# Tuning a minibinder against uroporphyrinogen-III C-methyltransferase

The target is uroporphyrinogen-III C-methyltransferase from Chitinibacteraceae.

Target sequence: MNGISSGLAAAASLGMSLTHRQHCQGVTFVTAHAQDHTEPDWGTLAATGTTLVIYMGMSRIDSLTAALLRHLPTHTPAAIVQWASTPQERRLVSTLAKLAGTSRAPGFGSPGIILVGDAVAEAEVPPIETRIRA

Starting binder: QKLPDRLLLIINVEPISDEEVDELVEAVLVVMELYKDYSFLMVVRASSKKGDKFLKKLAKKVRNNPKYSFIKKIRLVKNKKGKVVAVEFYSN

Backbone model:
Amino acid sequence: MNGISSGLAAAASLGMSLTHRQHCQGVTFVTAHAQDHTEPDWGTLAATGTTLVIYMGMSRIDSLTAALLRHLPTHTPAAIVQWASTPQERRLVSTLAKLAGTSRAPGFGSPGIILVGDAVAEAEVPPIETRIRA
Amino acid sequence: QKLPDRLLLIINVEPISDEEVDELVEAVLVVMELYKDYSFLMVVRASSKKGDKFLKKLAKKVRNNPKYSFIKKIRLVKNKKGKVVAVEFYSN
Repeated sequence: MNGISSGLAAAASLGMSLTHRQHCQGVTFVTAHAQDHTEPDWGTLAATGTTLVIYMGMSRIDSLTAALLRHLPTHTPAAIVQWASTPQERRLVSTLAKLAGTSRAPGFGSPGIILVGDAVAEAEVPPIETRIRA
Repeated sequence: QKLPDRLLLIINVEPISDEEVDELVEAVLVVMELYKDYSFLMVVRASSKKGDKFLKKLAKKVRNNPKYSFIKKIRLVKNKKGKVVAVEFYSN
């Protein structure tokens, strides 16, 4: 028996990597999926000042980002990590305002973990030509 | 004297069945072990139908097992009806 019902362990491992970054004062783990269709209190979660690690949220990415935008700046760093902790892992790093729209063309979906917070920006890398070592 | 730096870990879950209670207790314990070398405050929140049972069971497992001796303080948070709606775990 796997013993883990919500992907919380995968989300926790991802969240730990964020604690090594500047601007990370804490991490909040939350599922966006509920059997009775209730939504998390996104305003209260945004107010914690922690990096949000949202699992099981890809089917609700439009509504959850819209809800968070009522409480967080448009340029808040945000990312999707698909297939976390597997060889197929891939990442899309963006902002809260642009995340859902930017995810469509590359086809990001489940299983995906959504990250929101300033610590997420530390992973952004300039285009390849600006990374050429002097 | 400055305040100690503590990592704030918030786990927001809403179990609605006994099976989910048992699965989430084990999942939270895994998270706790993963962060055992950090100074942290872990706040586990659950206000659903089975939240009280889940939080009490989690607190009891941590309190009664020497494996979790890195947890130095446990505080139960109750609502006005006396139901446990959160548990705070303070590490070193």

Every structure and binding effect described here is computed, and none has been measured.

## 1. L7→H + E23→R

With L7→H + E23→R, predicted binding goes down. L7, on the binder's first strand, rests against target T19 and G26, while histidine reaches only T19, perhaps because a polar ring suits this patch poorly. On the first helix, arginine gives up E23's faint contact with target S5. The starting binder remains the working design.

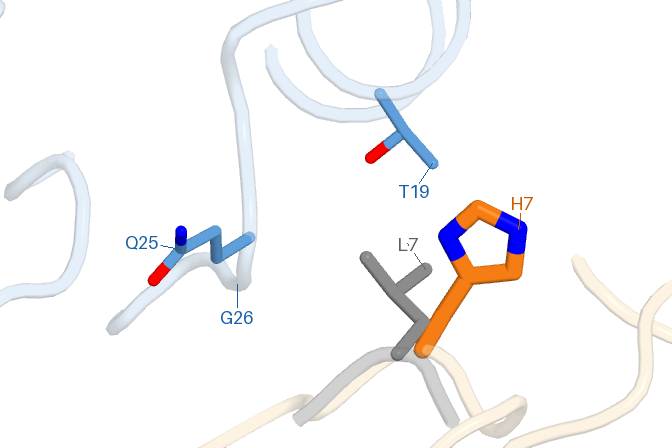
L7→H near target T19, Q25 and G26, with the old side chain gray, the new one orange and target residues blue. Only one of the repeated predictions is pictured each time, with dashes for its possible hydrogen bonds; the text follows the consensus of the predictions, so the two can differ.

## 2. I10→L + E23→A

After I10→L + E23→A, the predicted affinity is lower. Leucine keeps I10's backbone hydrogen bonds to target V27 and F29 and its packing against T28 and T48. Alanine still grazes target S5. Binder L8 loses target T50, but the mutated positions themselves offer no clear explanation.

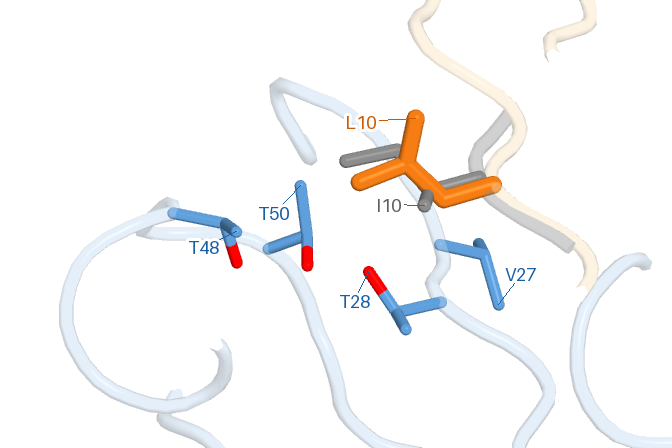
I10→L beside target V27, T28, T48 and T50.

## 3. L8→Y + E20→Q

L8→Y + E20→Q appears to impair binding in the prediction. Tyrosine preserves the binder strand's backbone hydrogen bonds to target Q25 and V27 but loses leucine's packing against T50, so the ring may fit less well. Glutamine at binder position 20 trades a light touch on target Q35 for contact with I4.

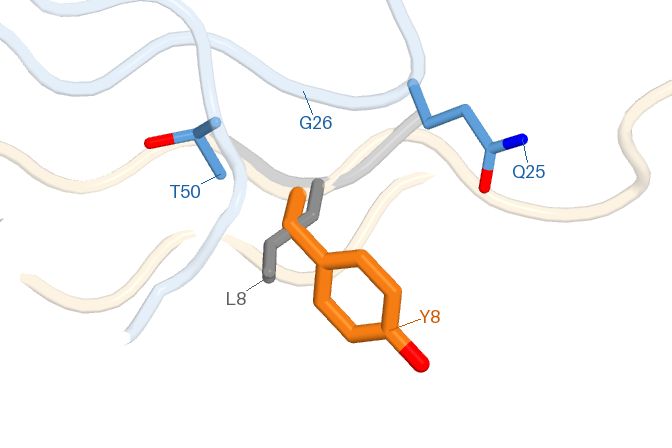
L8→Y with target Q25, G26 and T50.

## 4. I10→R + V28→L

Let's talk about I10→R + V28→L, which is predicted to hurt binding. Arginine retains isoleucine's partners, though it may be costly to put a charge between the molecules. Position 28 on the binder's helix only brushes target L8 with either side chain, and binder Y35 loses contact with target F29.

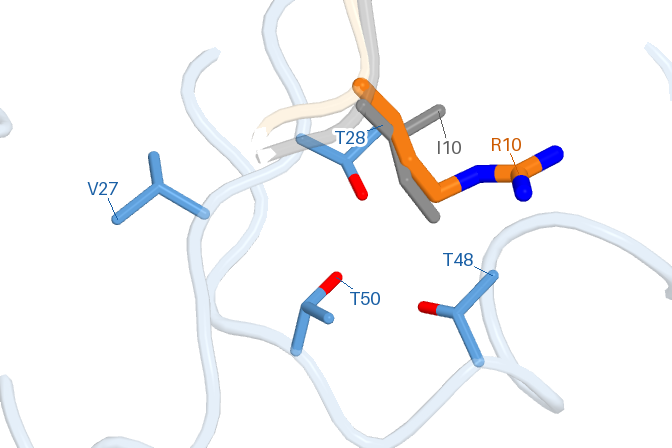
I10→R among target V27, T28, T48 and T50.

## 5. R6→K + E23→D

R6→K + E23→D leaves predicted binding about unchanged. In the loop before the binder's strand, lysine drops R6's marginal contact with target Q25. The shorter aspartate at position 23 touches target N2 and hydrogen-bonds to it. That new bond brings no evident net benefit, and the working design stays as it is.

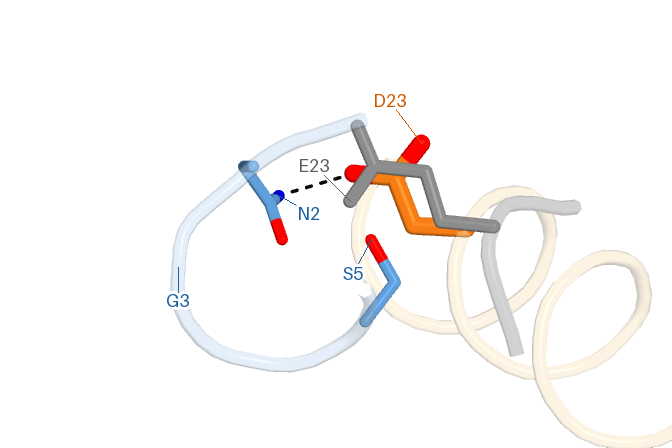
E23→D near target N2, G3 and S5.

## 6. Y35→M + R45→S

With Y35→M + R45→S, predicted binding falls sharply. Y35, on the binder's first helix, hydrogen-bonds to the backbone of target A12 and M16 and packs against M16 and F29. Methionine, with neither ring nor hydroxyl, keeps only the M16 packing, and neighboring binder L34 loses target A12 and M16. R45, on the second strand, had merely grazed target L45, which makes the tyrosine the likelier source of the drop.

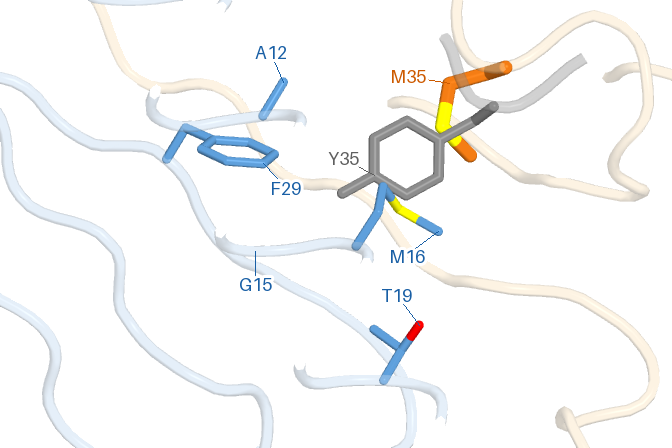
Y35→M with target A12, G15, M16, T19 and F29.

## 7. L8→Y + E23→F

After L8→Y + E23→F, the computed affinity is much lower. Tyrosine again misses target T50, and this time the backbone hydrogen bond to Q25 goes too. Phenylalanine at binder position 23 gains target N2, I4 and S5. Extra contact at this edge apparently cannot make up for a loosened strand.

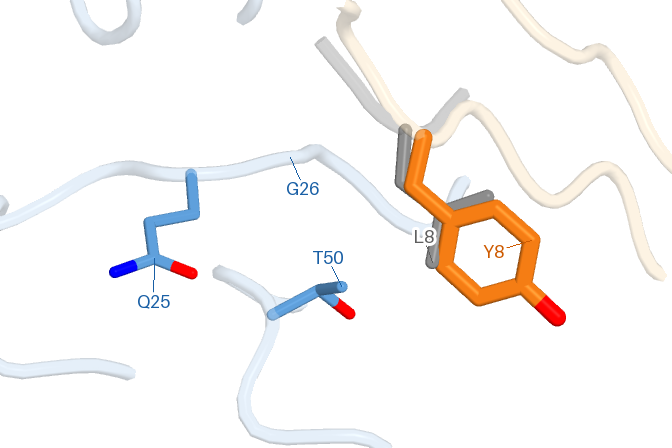
L8→Y beside target Q25, G26 and T50.

## 8. L9→I + N12→Q

L9→I + N12→Q appears to improve modelled binding. Binder L9 hardly reaches target V27, whereas isoleucine packs against both V27 and F29. Its branch near the backbone suits a strand and may present it better to these hydrophobic residues. Glutamine keeps N12's backbone hydrogen bond to target F29 and its contact with V30. The visible gain is at position 9, though neither mutation is tested alone. Both enter the working design.

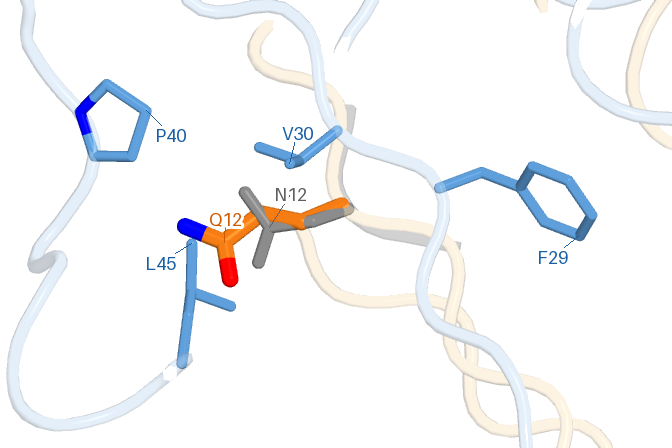
N12→Q next to target F29, V30, P40 and L45.

## 9. L7→F + F70→K

Next is L7→F + F70→K, which is predicted to help binding. In the working design, L7 contacts only target T19. Phenylalanine spreads across T19, C24, Q25, G26 and V27, suggesting that this patch welcomes a broad nonpolar ring. Binder L24 gains target S5, while binder Y38 loses its hydrogen bonds to target T19 and H20. Loop position 70 has no steady target contact either way, so any contribution is probably indirect. Both mutations are carried forward.

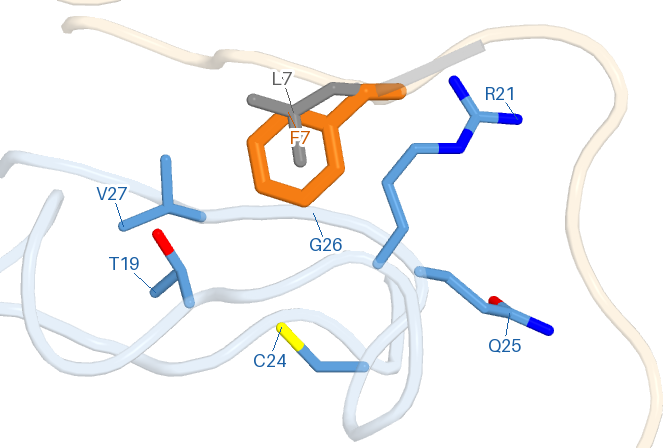
L7→F with target T19, R21, C24, Q25, G26 and V27.

## 10. L24→I + Y35→I

L24→I + Y35→I greatly weakens predicted binding. On the binder's helix, I24 keeps target I4 but loses S5. I35 still touches target M16, but gives up tyrosine's packing on F29 and its hydrogen bonds to T19 and the M16 backbone. As with methionine, hydrophobicity alone seems a poor substitute for Y35.

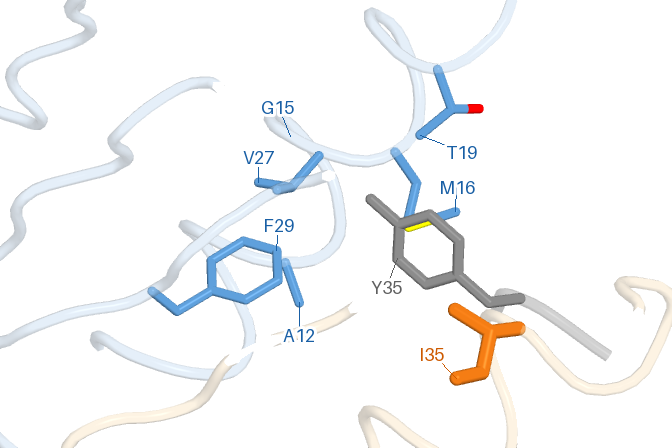
Y35→I among target A12, G15, M16, T19, V27 and F29.

## 11. E20→F + L24→I

With E20→F + L24→I, predicted binding stays roughly put. Binder position 20 shifts from grazing target I4 to grazing N2, and I24 again loses S5. Binder Q12 and E14 gain hydrogen bonds to target T31, while binder V31 loses target L8. The pair is not kept, but its tolerance of I24 points to Y35→I as the main problem in the previous mutant.

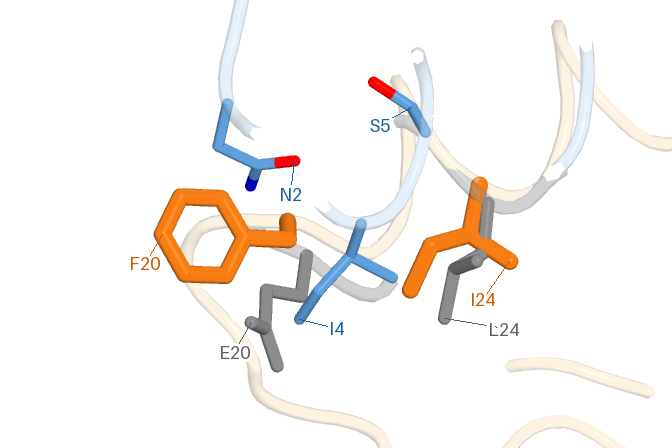
L24→I and E20→F near target N2, I4 and S5.

## 12. R6→Y + L24→E

After R6→Y + L24→E, the expected affinity is about the same. Tyrosine skims target Q25, as arginine does. Glutamate holds target I4 but not S5, which binder E23 picks up. Position 24 seems able to take even a charge, and the working design is unchanged.

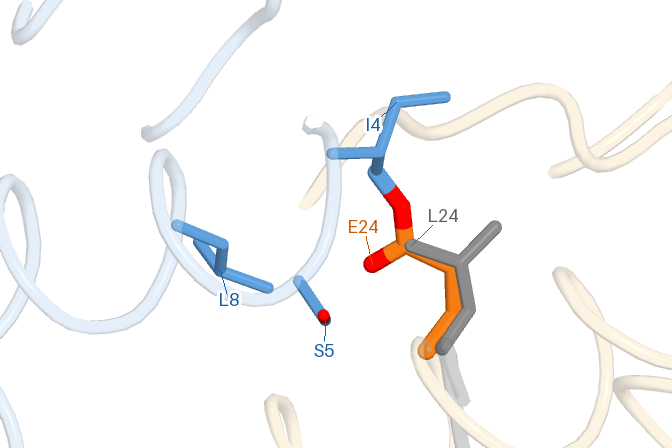
L24→E beside target I4, S5 and L8.

## 13. I11→L + I16→L

I11→L + I16→L appears to reduce computed binding. Leucine on the binder's strand keeps I11's contacts with target L8 and F29, and L16 in the following loop sits more firmly against target Q35. However, binder L24, V31 and Y35 lose target S5, L8 and F29, respectively. The altered shapes may disturb how the helix sits.

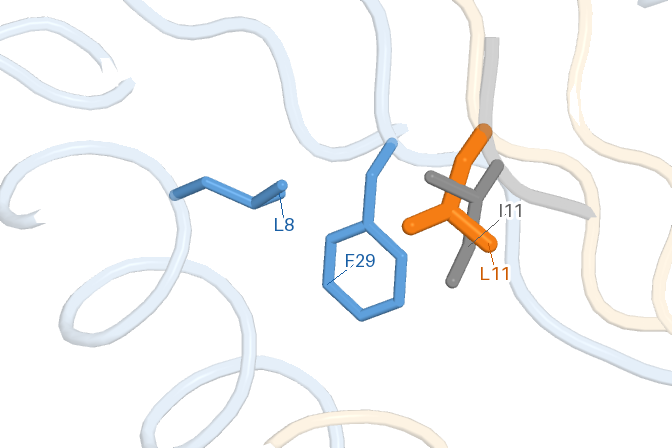
I11→L with target L8 and F29.

## 14. V31→S + Y38→R

Consider V31→S + Y38→R, which is predicted to hurt binding. Binder V31 nestles against target L8, A12 and F29, while the small, polar serine touches only M16. In the loop after the helix, Y38 lies against target M16 and R21, and arginine finds no steady partner. The binder shifts on the target, plausibly because both nonpolar supports are gone.

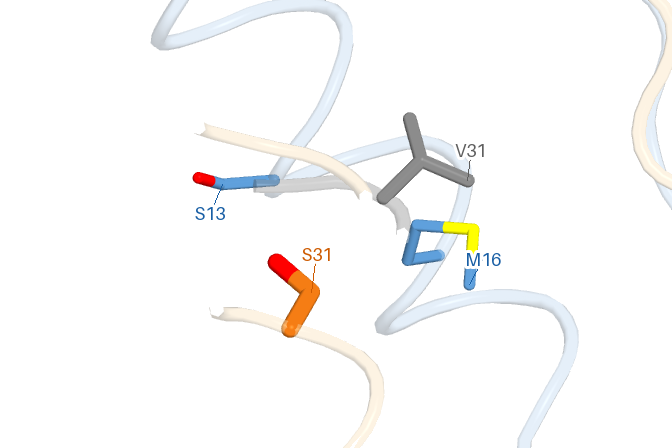
V31→S near target S13 and M16, with the old binder laid onto the new pose.

## 15. F7→H + I9→M

F7→H + I9→M strongly weakens predicted binding. Histidine reduces F7's broad footprint to glancing contacts with target T19 and Q25. Flexible methionine loses target F29 and scarcely meets V27. Binder L8 also loses its backbone hydrogen bond to target Q25, hinting that these side chains help hold the strand in place.

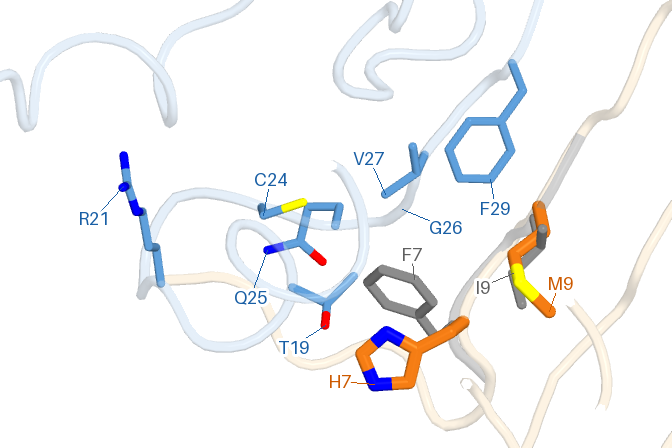
F7→H and I9→M with target T19, R21, C24, Q25, G26, V27 and F29.

## 16. P4→V + I10→R

With P4→V + I10→R, predicted binding drops steeply. Valine loses the contact that P4, in the binder's opening loop, makes with target Q25. Arginine keeps the backbone hydrogen bonds and target T28 but loses T48, and binder L8 leaves target T50. Both mutants carrying R10 fare poorly, though losing the rigid proline may add to the cost here.

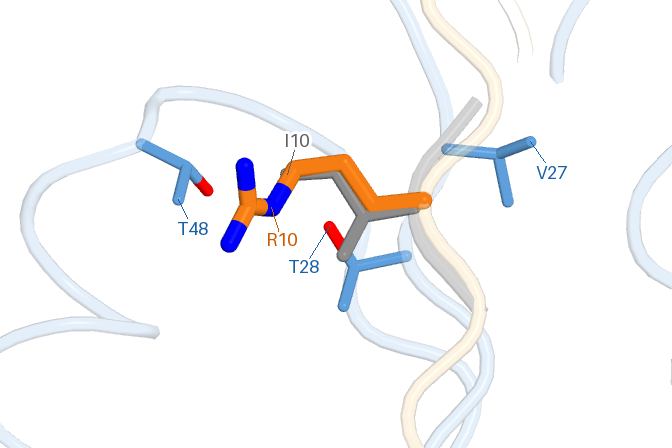
I10→R beside target V27, T28 and T48.

## 17. I9→W + Y35→M

After I9→W + Y35→M, the predicted affinity is far lower. Bulky tryptophan keeps target V27 and reaches A12, but loses F29. Methionine again retains only target M16, and binder I11 also loses target F29. Since the earlier mutants lacking Y35 fare just as poorly, tryptophan's share is unclear.

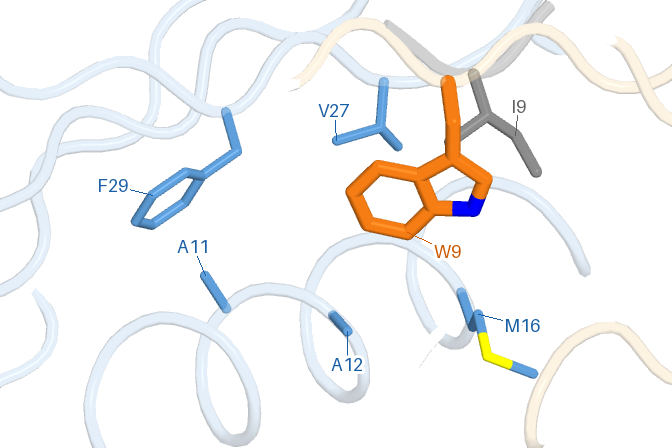
I9→W among target A11, A12, M16, V27 and F29.

## 18. I10→Y + I11→W

I10→Y + I11→W appears to have little effect on predicted binding. Y10 keeps the backbone hydrogen bonds and target T28, exchanging T48 for L45. W11 keeps target F29 and exchanges L8 for I4. The binder repositions, gaining some contacts and losing others, so large rings seem to be accommodated without a net gain. The pair is not kept.

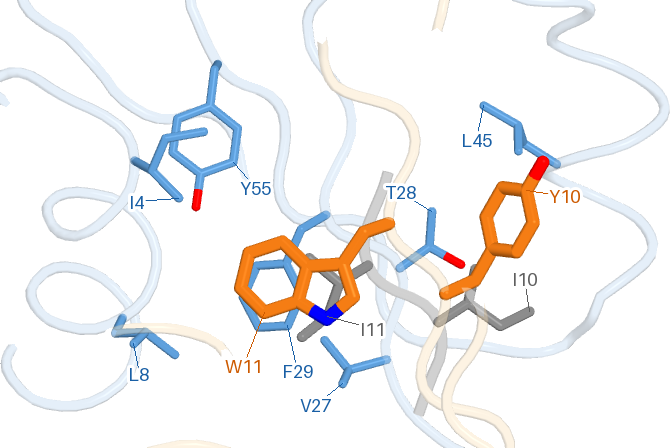
I10→Y and I11→W with target I4, L8, V27, T28, F29, L45 and Y55.

## What this target wants

The best design is mutant 9, carrying L7→F + L9→I + N12→Q + F70→K. Its interface is confidently modelled, and its predicted binding is far better than the starting binder's.

Final binder: QKLPDRFLIIIQVEPISDEEVDELVEAVLVVMELYKDYSFLMVVRASSKKGDKFLKKLAKKVRNNPKYSKIKKIRLVKNKKGKVVAVEFYSN

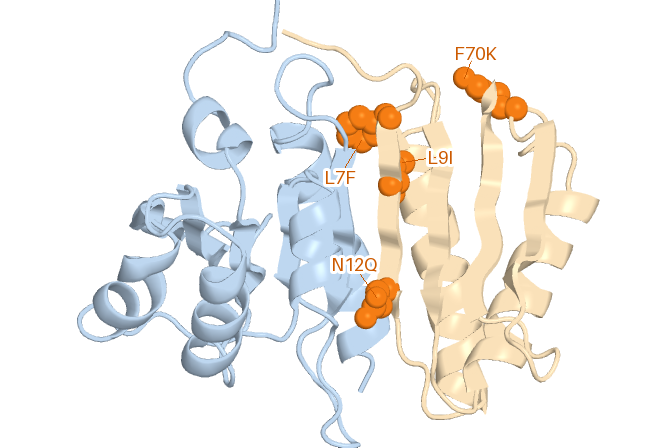
The whole final complex, with the target pale blue, the binder pale orange and side chains that differ from the start as orange spheres.

The predictions favor a binder strand that pairs, through the backbone at positions 8, 10 and 12, with target Q25, V27 and F29. Along it, they prefer phenylalanine at 7 over the target's T19 and C24–V27 patch, leucine at 8 against T50, and isoleucine at 9 against V27 and F29. Isoleucines serve well at 10 and 11, though a pair of aromatics is tolerated.

On the binder's helix, the predictions favor a nonpolar V31 against target L8, A12 and F29, and especially Y35, which supplies both ring packing and hydrogen bonding around target M16. Y38 extends that cover. Binder positions 6, 20 and 24 look more forgiving, and added contacts at 23 show no payoff.

With the caveat that every mutation comes paired with another, the predictions argue against histidine at 7, tyrosine at 8, arginine at 10, replacing V31 and Y38 with polar residues and, most consistently, trading Y35 for a side chain that offers only hydrophobic contact.